The antibody Fv studied here covers a helical stretch of its target, together with an adjoining loop and strand. That surface mixes aromatic and aliphatic side chains with charged ones, many of them glutamates. The target is a PAS/PAC sensor-containing diguanylate cyclase/phosphodiesterase from Nitritalea halalkaliphila, possibly just one domain of it.

Target sequence: MLGQLFFRVNSEEELAKSRVLLENLFRNSGSLVYIKDLQGRYQEVNPKWTATTGLSPQDVYQKTDAELFPEEIAAQFMYYDTRVRTHAETLEVEEILEQENSKDTRYFISIKFPLYDGVQTMIGTGASPQKSPTENG

Starting Fv: VH: EVQLVESGGGLVQPGGSLRLSCAASGYTFTDNIINWVRQAPGKGLEWVGWISPKTGRATYAADFKRRFTFSLDTSKSTAYLQMNSLRAEDTAVYYCAKDPSPSPSEEDNRFVWGQGTLVTVSS VL: DIQLTQSPSSLSASVGDRVTITCSASQDVYGVLNWYQQKPGKAPKVLIYFNSKLQSGVPSRFSGSGSGTDFTLTISSLQPEDFATYYCQQLKDPPLTFGQGTKVEIK

Predicted structure:
């Protein structure tokens, strides 16, 4: 009885430390990061993603690409998300993202990948878009 | 030039088996999804499924899951369709097709179809 | 499964005519839809991908439009080589279903 209680308290402390470390990595990443569920709804975005797109986590939570981006851009994102989900495939894709107030077309090289829970059941997709150099550079 | 060439079609009896090949060239085989699509004589196009050469994972349309199996030989840049327990309604031209490469290169970013191979299932 | 219904099933037209073909989906496909041309005895060829993008080498008289569940292929001035069967396909979710086809015949 006492040993089980002690073990449980230590496990909760280790879990809390792990959560803090992972959140620090997510929040302080120099790359854009986002997570979607199996229906393509945004679950998490990091601060770099928010700063780049101008969309807050509150604005995007549970929304699809079609609700957030022009149809032409959203269709491309959704097509490649379907490939990732159906084939458990990591993809490196060139994506164009334009903001309403941006004067320049911005190119991203996005690494898209499936996400799993602790028992290897797919729960969604993650991505790490990175700005690519301009072609004129 | 990107090319997909199907082979292995022919006449087979009901209940029989046949393996089709799709030989790919002119692009990076492992970066591109391969679809199988069939067309019965005088009928429309029917999606059979797709397979990732990178992961080997396949998705099948429901009517084919139990009788059809996709496989790959990446060293030969070739996809295979194994058809078992064939029925008369499986008579069709079978096409393989690639989806666009996710690569930044526009040369690989095309939907391309082979010319098809005819399978006839008849007593 | 996402059902696609093309309309009309067939049509007759003259060279120079404007031709429209519709594809109606049983649910939203978010523009993840291709259009194909197929001539007798030949493999299908992609004309339009992702609703509105023209495949390289396809004449500009072909265009795609629409949103939600309703999509249209337009041939602005029909040419002799355009007499063929046209198919739509959704690529939003497997199975990646096709419409039943629209045959365009010379009048």
């Amino acid at each position: 009885m006492l040993g089980q209680l002690f073990f449980r308290v230590n496990s909760e402390e280790e879990l809390a430390k792990s959560r803090v470390l992972l959140e620090n990595l997510f929040r302080n990443s120099g790359s854009l990061v986002y997570i979607k569920d199996l229906q393509g709804r945004y679950q998490e975005v990091n601060p770099k993603w928010t700063a780049t797109t101008g969309l807050s986590p509150q604005d995007v939570y549970q929304k699809t690409d079609a609700e957030l981006f022009p149809e032409e851009i959203a269709a491309q994102f959704m097509y490649y998300d379907t490939r990732v989900r159906t084939h458990a495939e990591t993809l490196e894709v060139e994506e164009i993202l334009e903001q309403e107030n941006s004067k320049d077309t911005r190119y991203f090289i996005s690494i898209k990948f499936p996400l799993y829970d602790g028992v290897q059941t797919m729960i969604g997709t993650g991505a790490s878009p990175q700005k690519s150099p301009t072609e004129n550079g | 030039e990107v090319q997909l060439v199907e082979s292995g079609g022919g006449l087979v009896q009901p209940g029989g088996s046949l393996r089709l090949s799709c030989a790919a060239s002119g692009y990076t085989f492992t970066d591109n999804i391969i679809n199988w699509v069939r067309q019965a004589p005088g009928k429309g196009l029917e999606w059979v499924g797709w397979i990732s050469p990178k992961t080997g994972r396949a998705t099948y349309a429901a009517d084919f899951k139990r009788r059809f199996t996709f496989s790959l030989d990446t060293s030969k840049s070739t996809a295979y369709l194994q058809m078992n327990s064939l029925r008369a309604e499986d008579t069709a031209v079978y096409y393989c097709a690639k989806d666009p490469s996710p690569s930044p290169s526009e040369e690989d970013n095309r939907f391309v179809w082979g010319q098809g191979t005819l399978v006839t299932v008849s007593s | 499964d996402i059902q696609l219904t093309q309309s009309p099933s067939s049509l007759s037209a003259s060279v120079g005519d404007r031709v429209t073909i519709t594809c109606s989906a049983s649910q939203d496909v978010y523009g993840v839809l291709n259009w194909y041309q197929q001539k007798p005895g030949k493999a299908p060829k992609v004309l339009i991908y992702f609703n509105s993008k023209l495949q390289s080498g396809v004449p500009s008289r072909f265009s795609g439009s629409g949103s939600g569940t309703d999509f249209t292929l337009t041939i602005s001035s029909l040419q002799p080589e355009d007499f063929a069967t046209y198919y739509c396909q959704q690529l939003k979710d497997p199975p990646l279903t096709f419409g039943q086809g629209t045959k365009v015949e010379i009048k």

All structures and effects described here are predictions from a structural model, and none has been verified by measurement. Numbering runs sequentially along each chain, without an antibody numbering scheme. Binder residues are marked heavy or light, and unmarked residues belong to the target. Each mutant is built on and compared with the current lead, initially the starting Fv.

## Mutant 1: heavy S52N + heavy S101V

Following heavy S52N + heavy S101V, the target is predicted to be bound about as well as by the current lead. In CDR-H2, heavy S52 rests against H87 and hydrogen-bonds to E89. Asparagine, also a compact hydrogen-bond donor, does both jobs. In CDR-H3, heavy S101 only grazes Y80, and valine brushes more of the surface without settling against it. Nearby, heavy K54 gains a salt bridge to E89 while heavy T55 loses its hydrogen bond to the H87 backbone, so gains and losses may cancel. The lead stays.

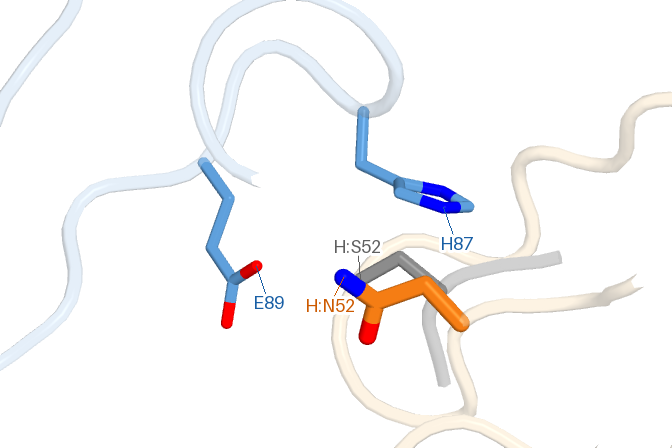
Heavy S52N beside H87 and E89, with the old side chain in gray, the new one in orange and target residues in blue. The close-ups each come from a single predicted structure, whose polar contacts are dashed; a bond that most other predictions lack is treated as absent in the text.

## Mutant 2: heavy D99E + light G31S

Heavy D99E + light G31S appears to impair predicted binding. Heavy D99, in CDR-H3, lies against Y79 and hydrogen-bonds to it, as does the longer glutamate. Light G31, in CDR-L1, hardly reaches the target, whereas serine hydrogen-bonds to E71. However, heavy K54 and heavy T55 lose their hydrogen bonds to the target backbone, and heavy W50 leaves T82. A gain on one side may be shifting the fit on the other. Neither mutation is kept.

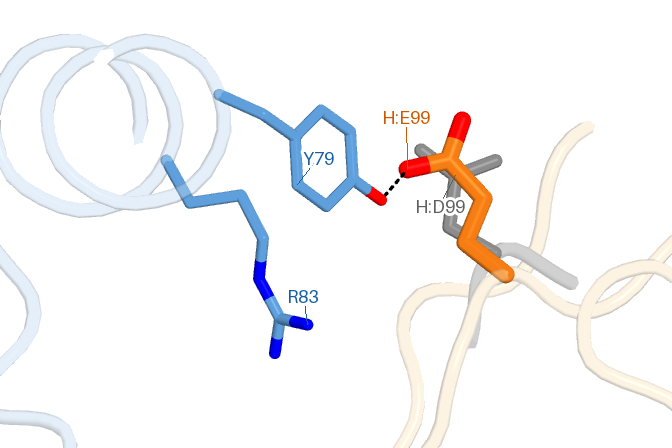
Heavy D99E with Y79 and R83.

## Mutant 3: heavy N32V + light L91W

In the presence of heavy N32V + light L91W, modelled binding is greatly diminished. Heavy position 32, in CDR-H1, only skims R83 with either side chain. Light L91, in CDR-L3, sits against Y79, and tryptophan keeps that contact. Yet heavy W50 loses its packing on T82 and R83, and the heavy P100 backbone releases R83. The bulky indole may crowd the center of the interface, though the heavy-chain mutation could also contribute. Both are discarded.

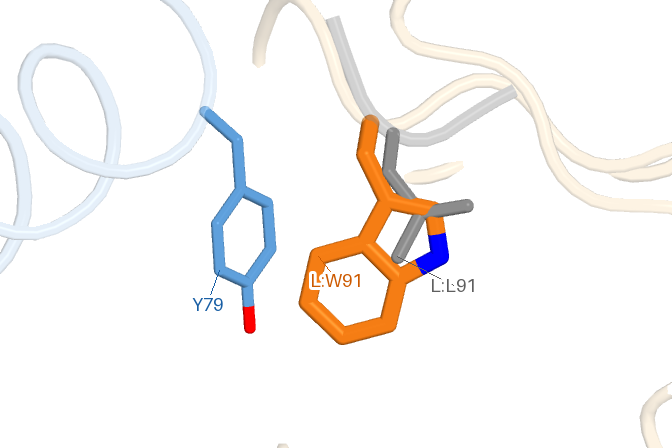
Light L91W next to Y79.

## Mutant 4: light Y30W + light F50Y

For light Y30W + light F50Y, the predicted effect on binding is strongly unfavorable. In the lead, light Y30 of CDR-L1 covers A66 and M78, while light F50 of CDR-L2 lies on Q76 and Y79. The mutant has no reliable pose, so its contacts cannot explain the result. Both replacements are aromatic, which suggests that at least one site needs more than just a ring. The lead is unchanged.

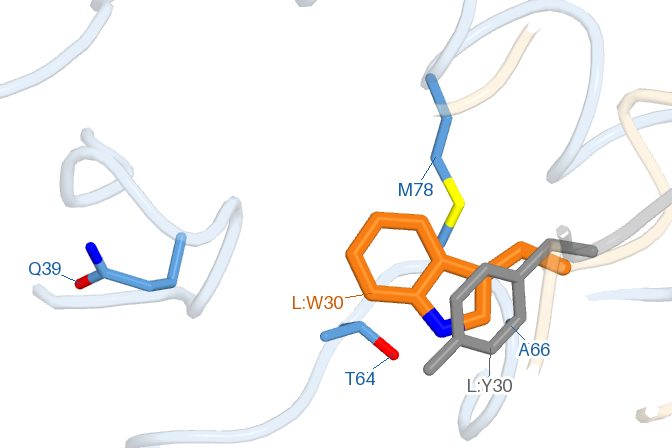
Light Y30W with Q39, T64, A66 and M78.

## Mutant 5: heavy I33V + light K92L

The bottom line on heavy I33V + light K92L is improved predicted binding. In CDR-H1, valine keeps the isoleucine's contacts with R83 and H87 using one less carbon. In CDR-L3, light K92 places a positive charge near R85. Leucine removes that charge, packs against the nonpolar M78 and preserves the backbone hydrogen bond to T82, although light D93 loses its salt bridge to R85. The light-chain contacts change more visibly, but that does not establish which mutation helps. Both enter the new lead.

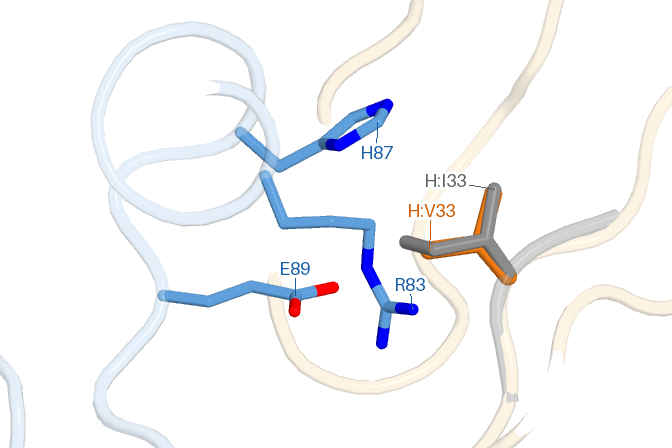
Heavy I33V among R83, H87 and E89.

## Mutant 6: heavy K54N + heavy D99G

With heavy K54N + heavy D99G, predicted binding deteriorates sharply relative to the current lead. Heavy K54 reaches from CDR-H2 to hydrogen-bond with the T90 backbone, and the shorter asparagine scarcely meets the target. Glycine at heavy 99 makes a backbone hydrogen bond to Y79 but gives up the aspartate's packing. Heavy W50 also loses its hydrogen bond to H87. Lost reach, lost charges and a more flexible CDR-H3 are all plausible causes. Neither mutation is retained.

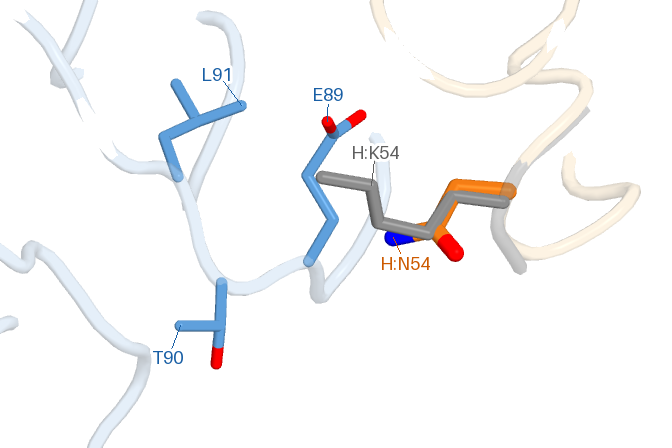
Heavy K54N near the target's E89, T90 and L91.

## Mutant 7: heavy E106K

Following heavy E106K, the target is expected to be bound better than by the current lead. This CDR-H3 position makes no stable contact as either glutamate or lysine, but its loop engages the target differently. Heavy D99 gains a salt bridge to R83, the heavy P100 backbone switches its hydrogen bond from R83 to Y80, and the heavy S101 backbone also bonds to Y80. The charge reversal may suit the acidic strand carrying E92 and E94, or it may favor a better loop shape. This mutant becomes the lead.

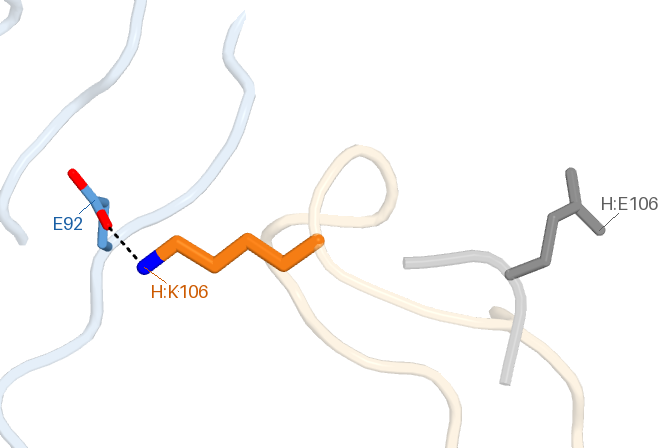
Heavy E106K and E92, with the old binder laid onto the new pose.

## Mutant 8: heavy S52G + light L91G

Heavy S52G + light L91G appears to weaken binding in the model. Heavy 52 loses the hydroxyl that bonds to E89, and light 91 loses the side chain that covers Y79. The glycines form backbone hydrogen bonds instead, to H87 and R83 respectively. Meanwhile, heavy V33 comes away from R83 and heavy W50 from Y79. The new hydrogen bonds apparently cannot make up for the missing side chains. The lead stands.

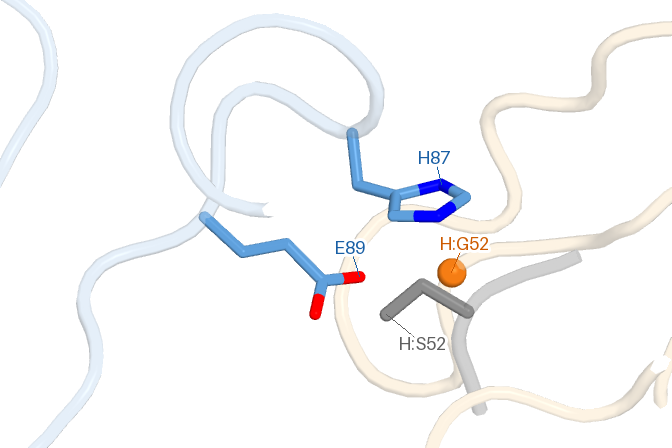
Heavy S52G with H87 and E89.

## Mutant 9: heavy W50Y + light F50E

In the presence of heavy W50Y + light F50E, predicted binding is severely diminished. In the lead, heavy W50 of CDR-H2 spans Y79, T82, R83, T86 and H87, and light F50 also flanks Y79. The mutant cannot be placed with confidence, so any explanation rests on chemistry. Tyrosine offers less surface than tryptophan, and glutamate puts a charge where a nonpolar ring meets the helix. Both mutations are dropped.

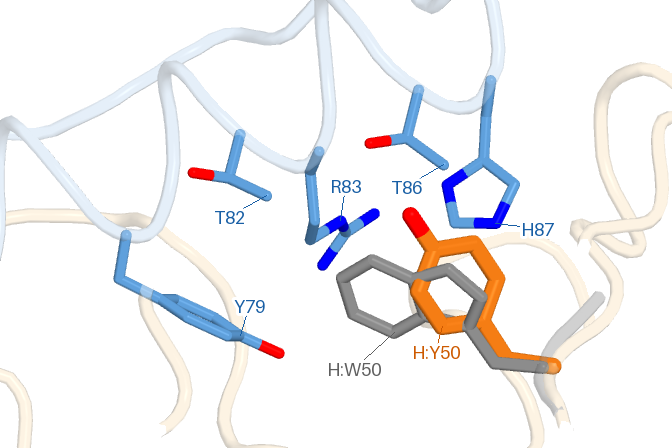
Heavy W50Y with Y79, T82, R83, T86 and H87, the mutant laid onto the earlier design's pose.

## Mutant 10: light L92R

For light L92R, the predicted effect on binding is roughly neutral. Arginine gives up the packing on M78 and returns a positive charge to the neighborhood of R85, while the backbone hydrogen bond to T82 persists. This position therefore seems tolerant of different side chains, which cautions against crediting the gain in mutant 5 to charge removal or M78 packing. The lead keeps leucine.

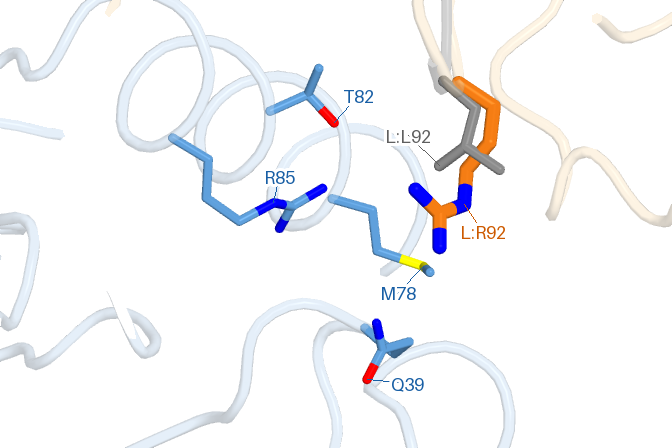
Light L92R with Q39, M78, T82 and R85.

## Mutant 11: heavy I51Y + heavy P102M

Heavy I51Y + heavy P102M comes down to much poorer predicted binding. Heavy I51, in CDR-H2, only grazes H87, and tyrosine makes no lasting contact. Heavy P102, in CDR-H3, nestles against Y80 and V93 and forms a backbone-to-backbone hydrogen bond with E94. Methionine merely brushes E92 and V93, and neighboring heavy S101 loses its bond to Y80. Proline's rigid ring probably helps position this loop, although the tyrosine could separately disturb CDR-H2. Neither is carried forward.

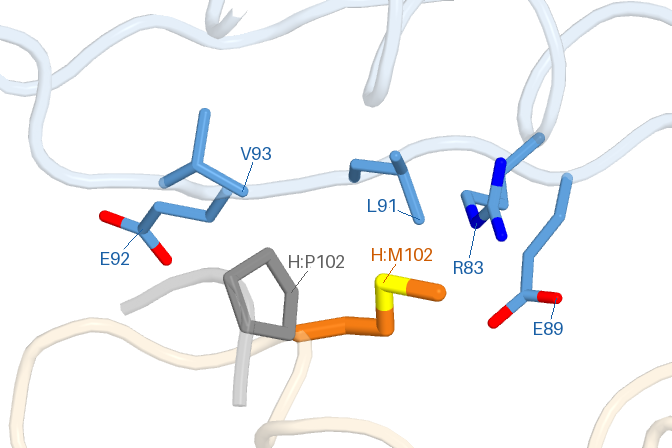
Heavy P102M near the target's R83, E89, L91, E92 and V93, with the old binder laid onto the new pose.

## Mutant 12: heavy S52L

With heavy S52L, modelled binding deteriorates relative to the current lead. Leucine still touches H87 and E89, but its side chain cannot hydrogen-bond to the carboxylate. The hydrogen bond from heavy W50 to H87 also disappears, as do the CDR-H3 backbone bonds to Y80. Taken with the asparagine and glycine mutants, this single substitution suggests that the site prefers a small polar side chain. Serine stays.

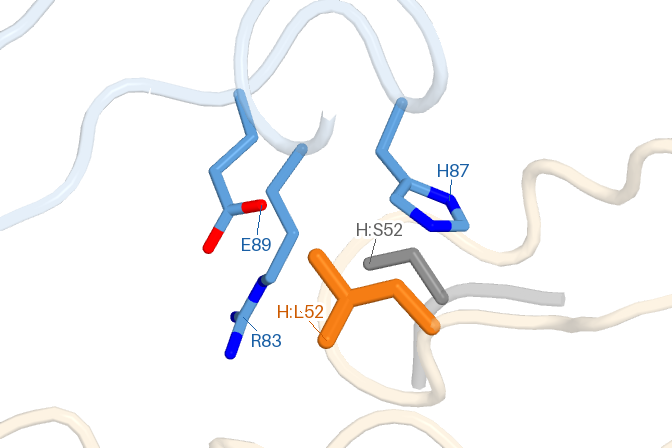
Heavy S52L with R83, H87 and E89.

## Mutant 13: heavy S101F + heavy S103N

Following heavy S101F + heavy S103N, the target is predicted to be bound far worse than by the current lead. Phenylalanine packs on the target's L91, but the backbone hydrogen bond to Y80 is lost. At heavy 103, asparagine loses even the serine's faint contact with E92. Heavy V33 and heavy W50 separate from R83 and Y79 respectively, despite new salt bridges at the edges of the interface. The large ring may displace CDR-H3, though its effect is not isolated. The lead is retained.

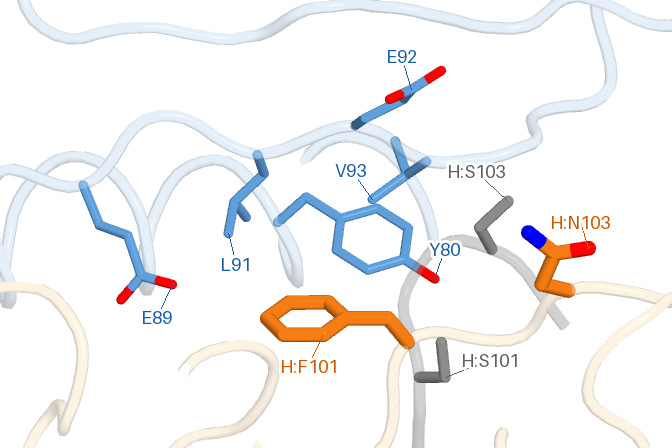
Heavy S101F + heavy S103N with the target's Y80, E89, L91, E92 and V93.

## Mutant 14: heavy T59D + heavy S103T

Heavy T59D + heavy S103T appears to improve predicted binding. In CDR-H2, aspartate keeps the threonine's contact with T86. In CDR-H3, heavy T103 packs against E92 and E94, where serine only skims E92, and heavy S105 now hydrogen-bonds to E94 through both backbone and side chain. Around H87, heavy R57 gains a backbone hydrogen bond, while heavy V33 loses its packing and heavy W50 its hydrogen bond. Threonine's extra methyl group may help seat the loop on the strand, but the two mutations' contributions cannot be separated. Both join the lead.

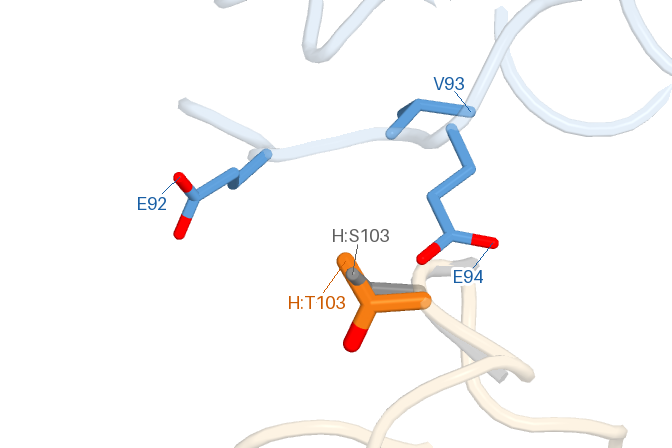
Heavy S103T with E92, V93 and E94.

## The resulting design

The best design overall is mutant 14, which carries heavy I33V + heavy T59D + heavy S103T + heavy E106K + light K92L. It is predicted to bind far better than the starting Fv, and its interface is modelled with confidence.

Final Fv: VH: EVQLVESGGGLVQPGGSLRLSCAASGYTFTDNVINWVRQAPGKGLEWVGWISPKTGRADYAADFKRRFTFSLDTSKSTAYLQMNSLRAEDTAVYYCAKDPSPTPSKEDNRFVWGQGTLVTVSS VL: DIQLTQSPSSLSASVGDRVTITCSASQDVYGVLNWYQQKPGKAPKVLIYFNSKLQSGVPSRFSGSGSGTDFTLTISSLQPEDFATYYCQQLLDPPLTFGQGTKVEIK

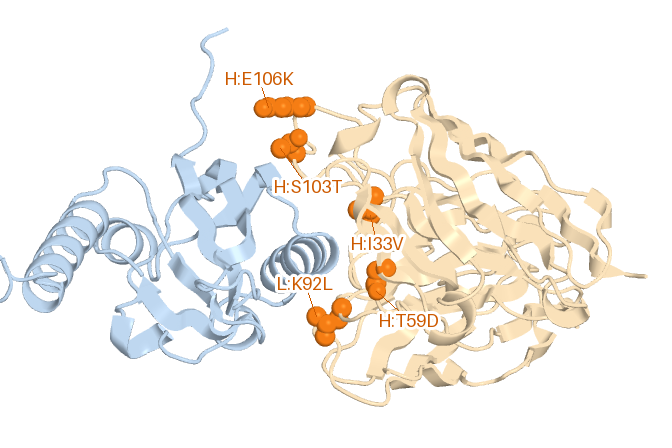
The whole final complex, with the target in pale blue, the binder in pale orange and side chains that differ from the start as orange spheres.

## What this target wants

The predictions favor aromatic and aliphatic packing along the helix from A75 to H87. Heavy W50 spans much of it, light F50, light V32 and light L91 surround Y79, and light Y30 covers M78. Heavy V33 supplies a small nonpolar contact with R83, and the short carboxylate of heavy D99 engages both Y79 and R83. Beside E89, the preference is for a compact hydrogen-bond donor at heavy 52.

Along Y80 and the E92 to E94 strand, the predictions favor a CDR-H3 that can hydrogen-bond through its backbone, with proline at heavy 102 and small side chains on either side. Lysine is preferred to glutamate at heavy 106, even without direct contact. Light 92 accepts either leucine or arginine.

The changes to avoid, according to the predictions, are replacing the interface aromatics, stripping contact side chains down to glycine, making heavy 52 hydrophobic, and adding large rings at light 91 or heavy 101. Most of these warnings come from paired mutations, so they are firmer for the pairs than for any one position.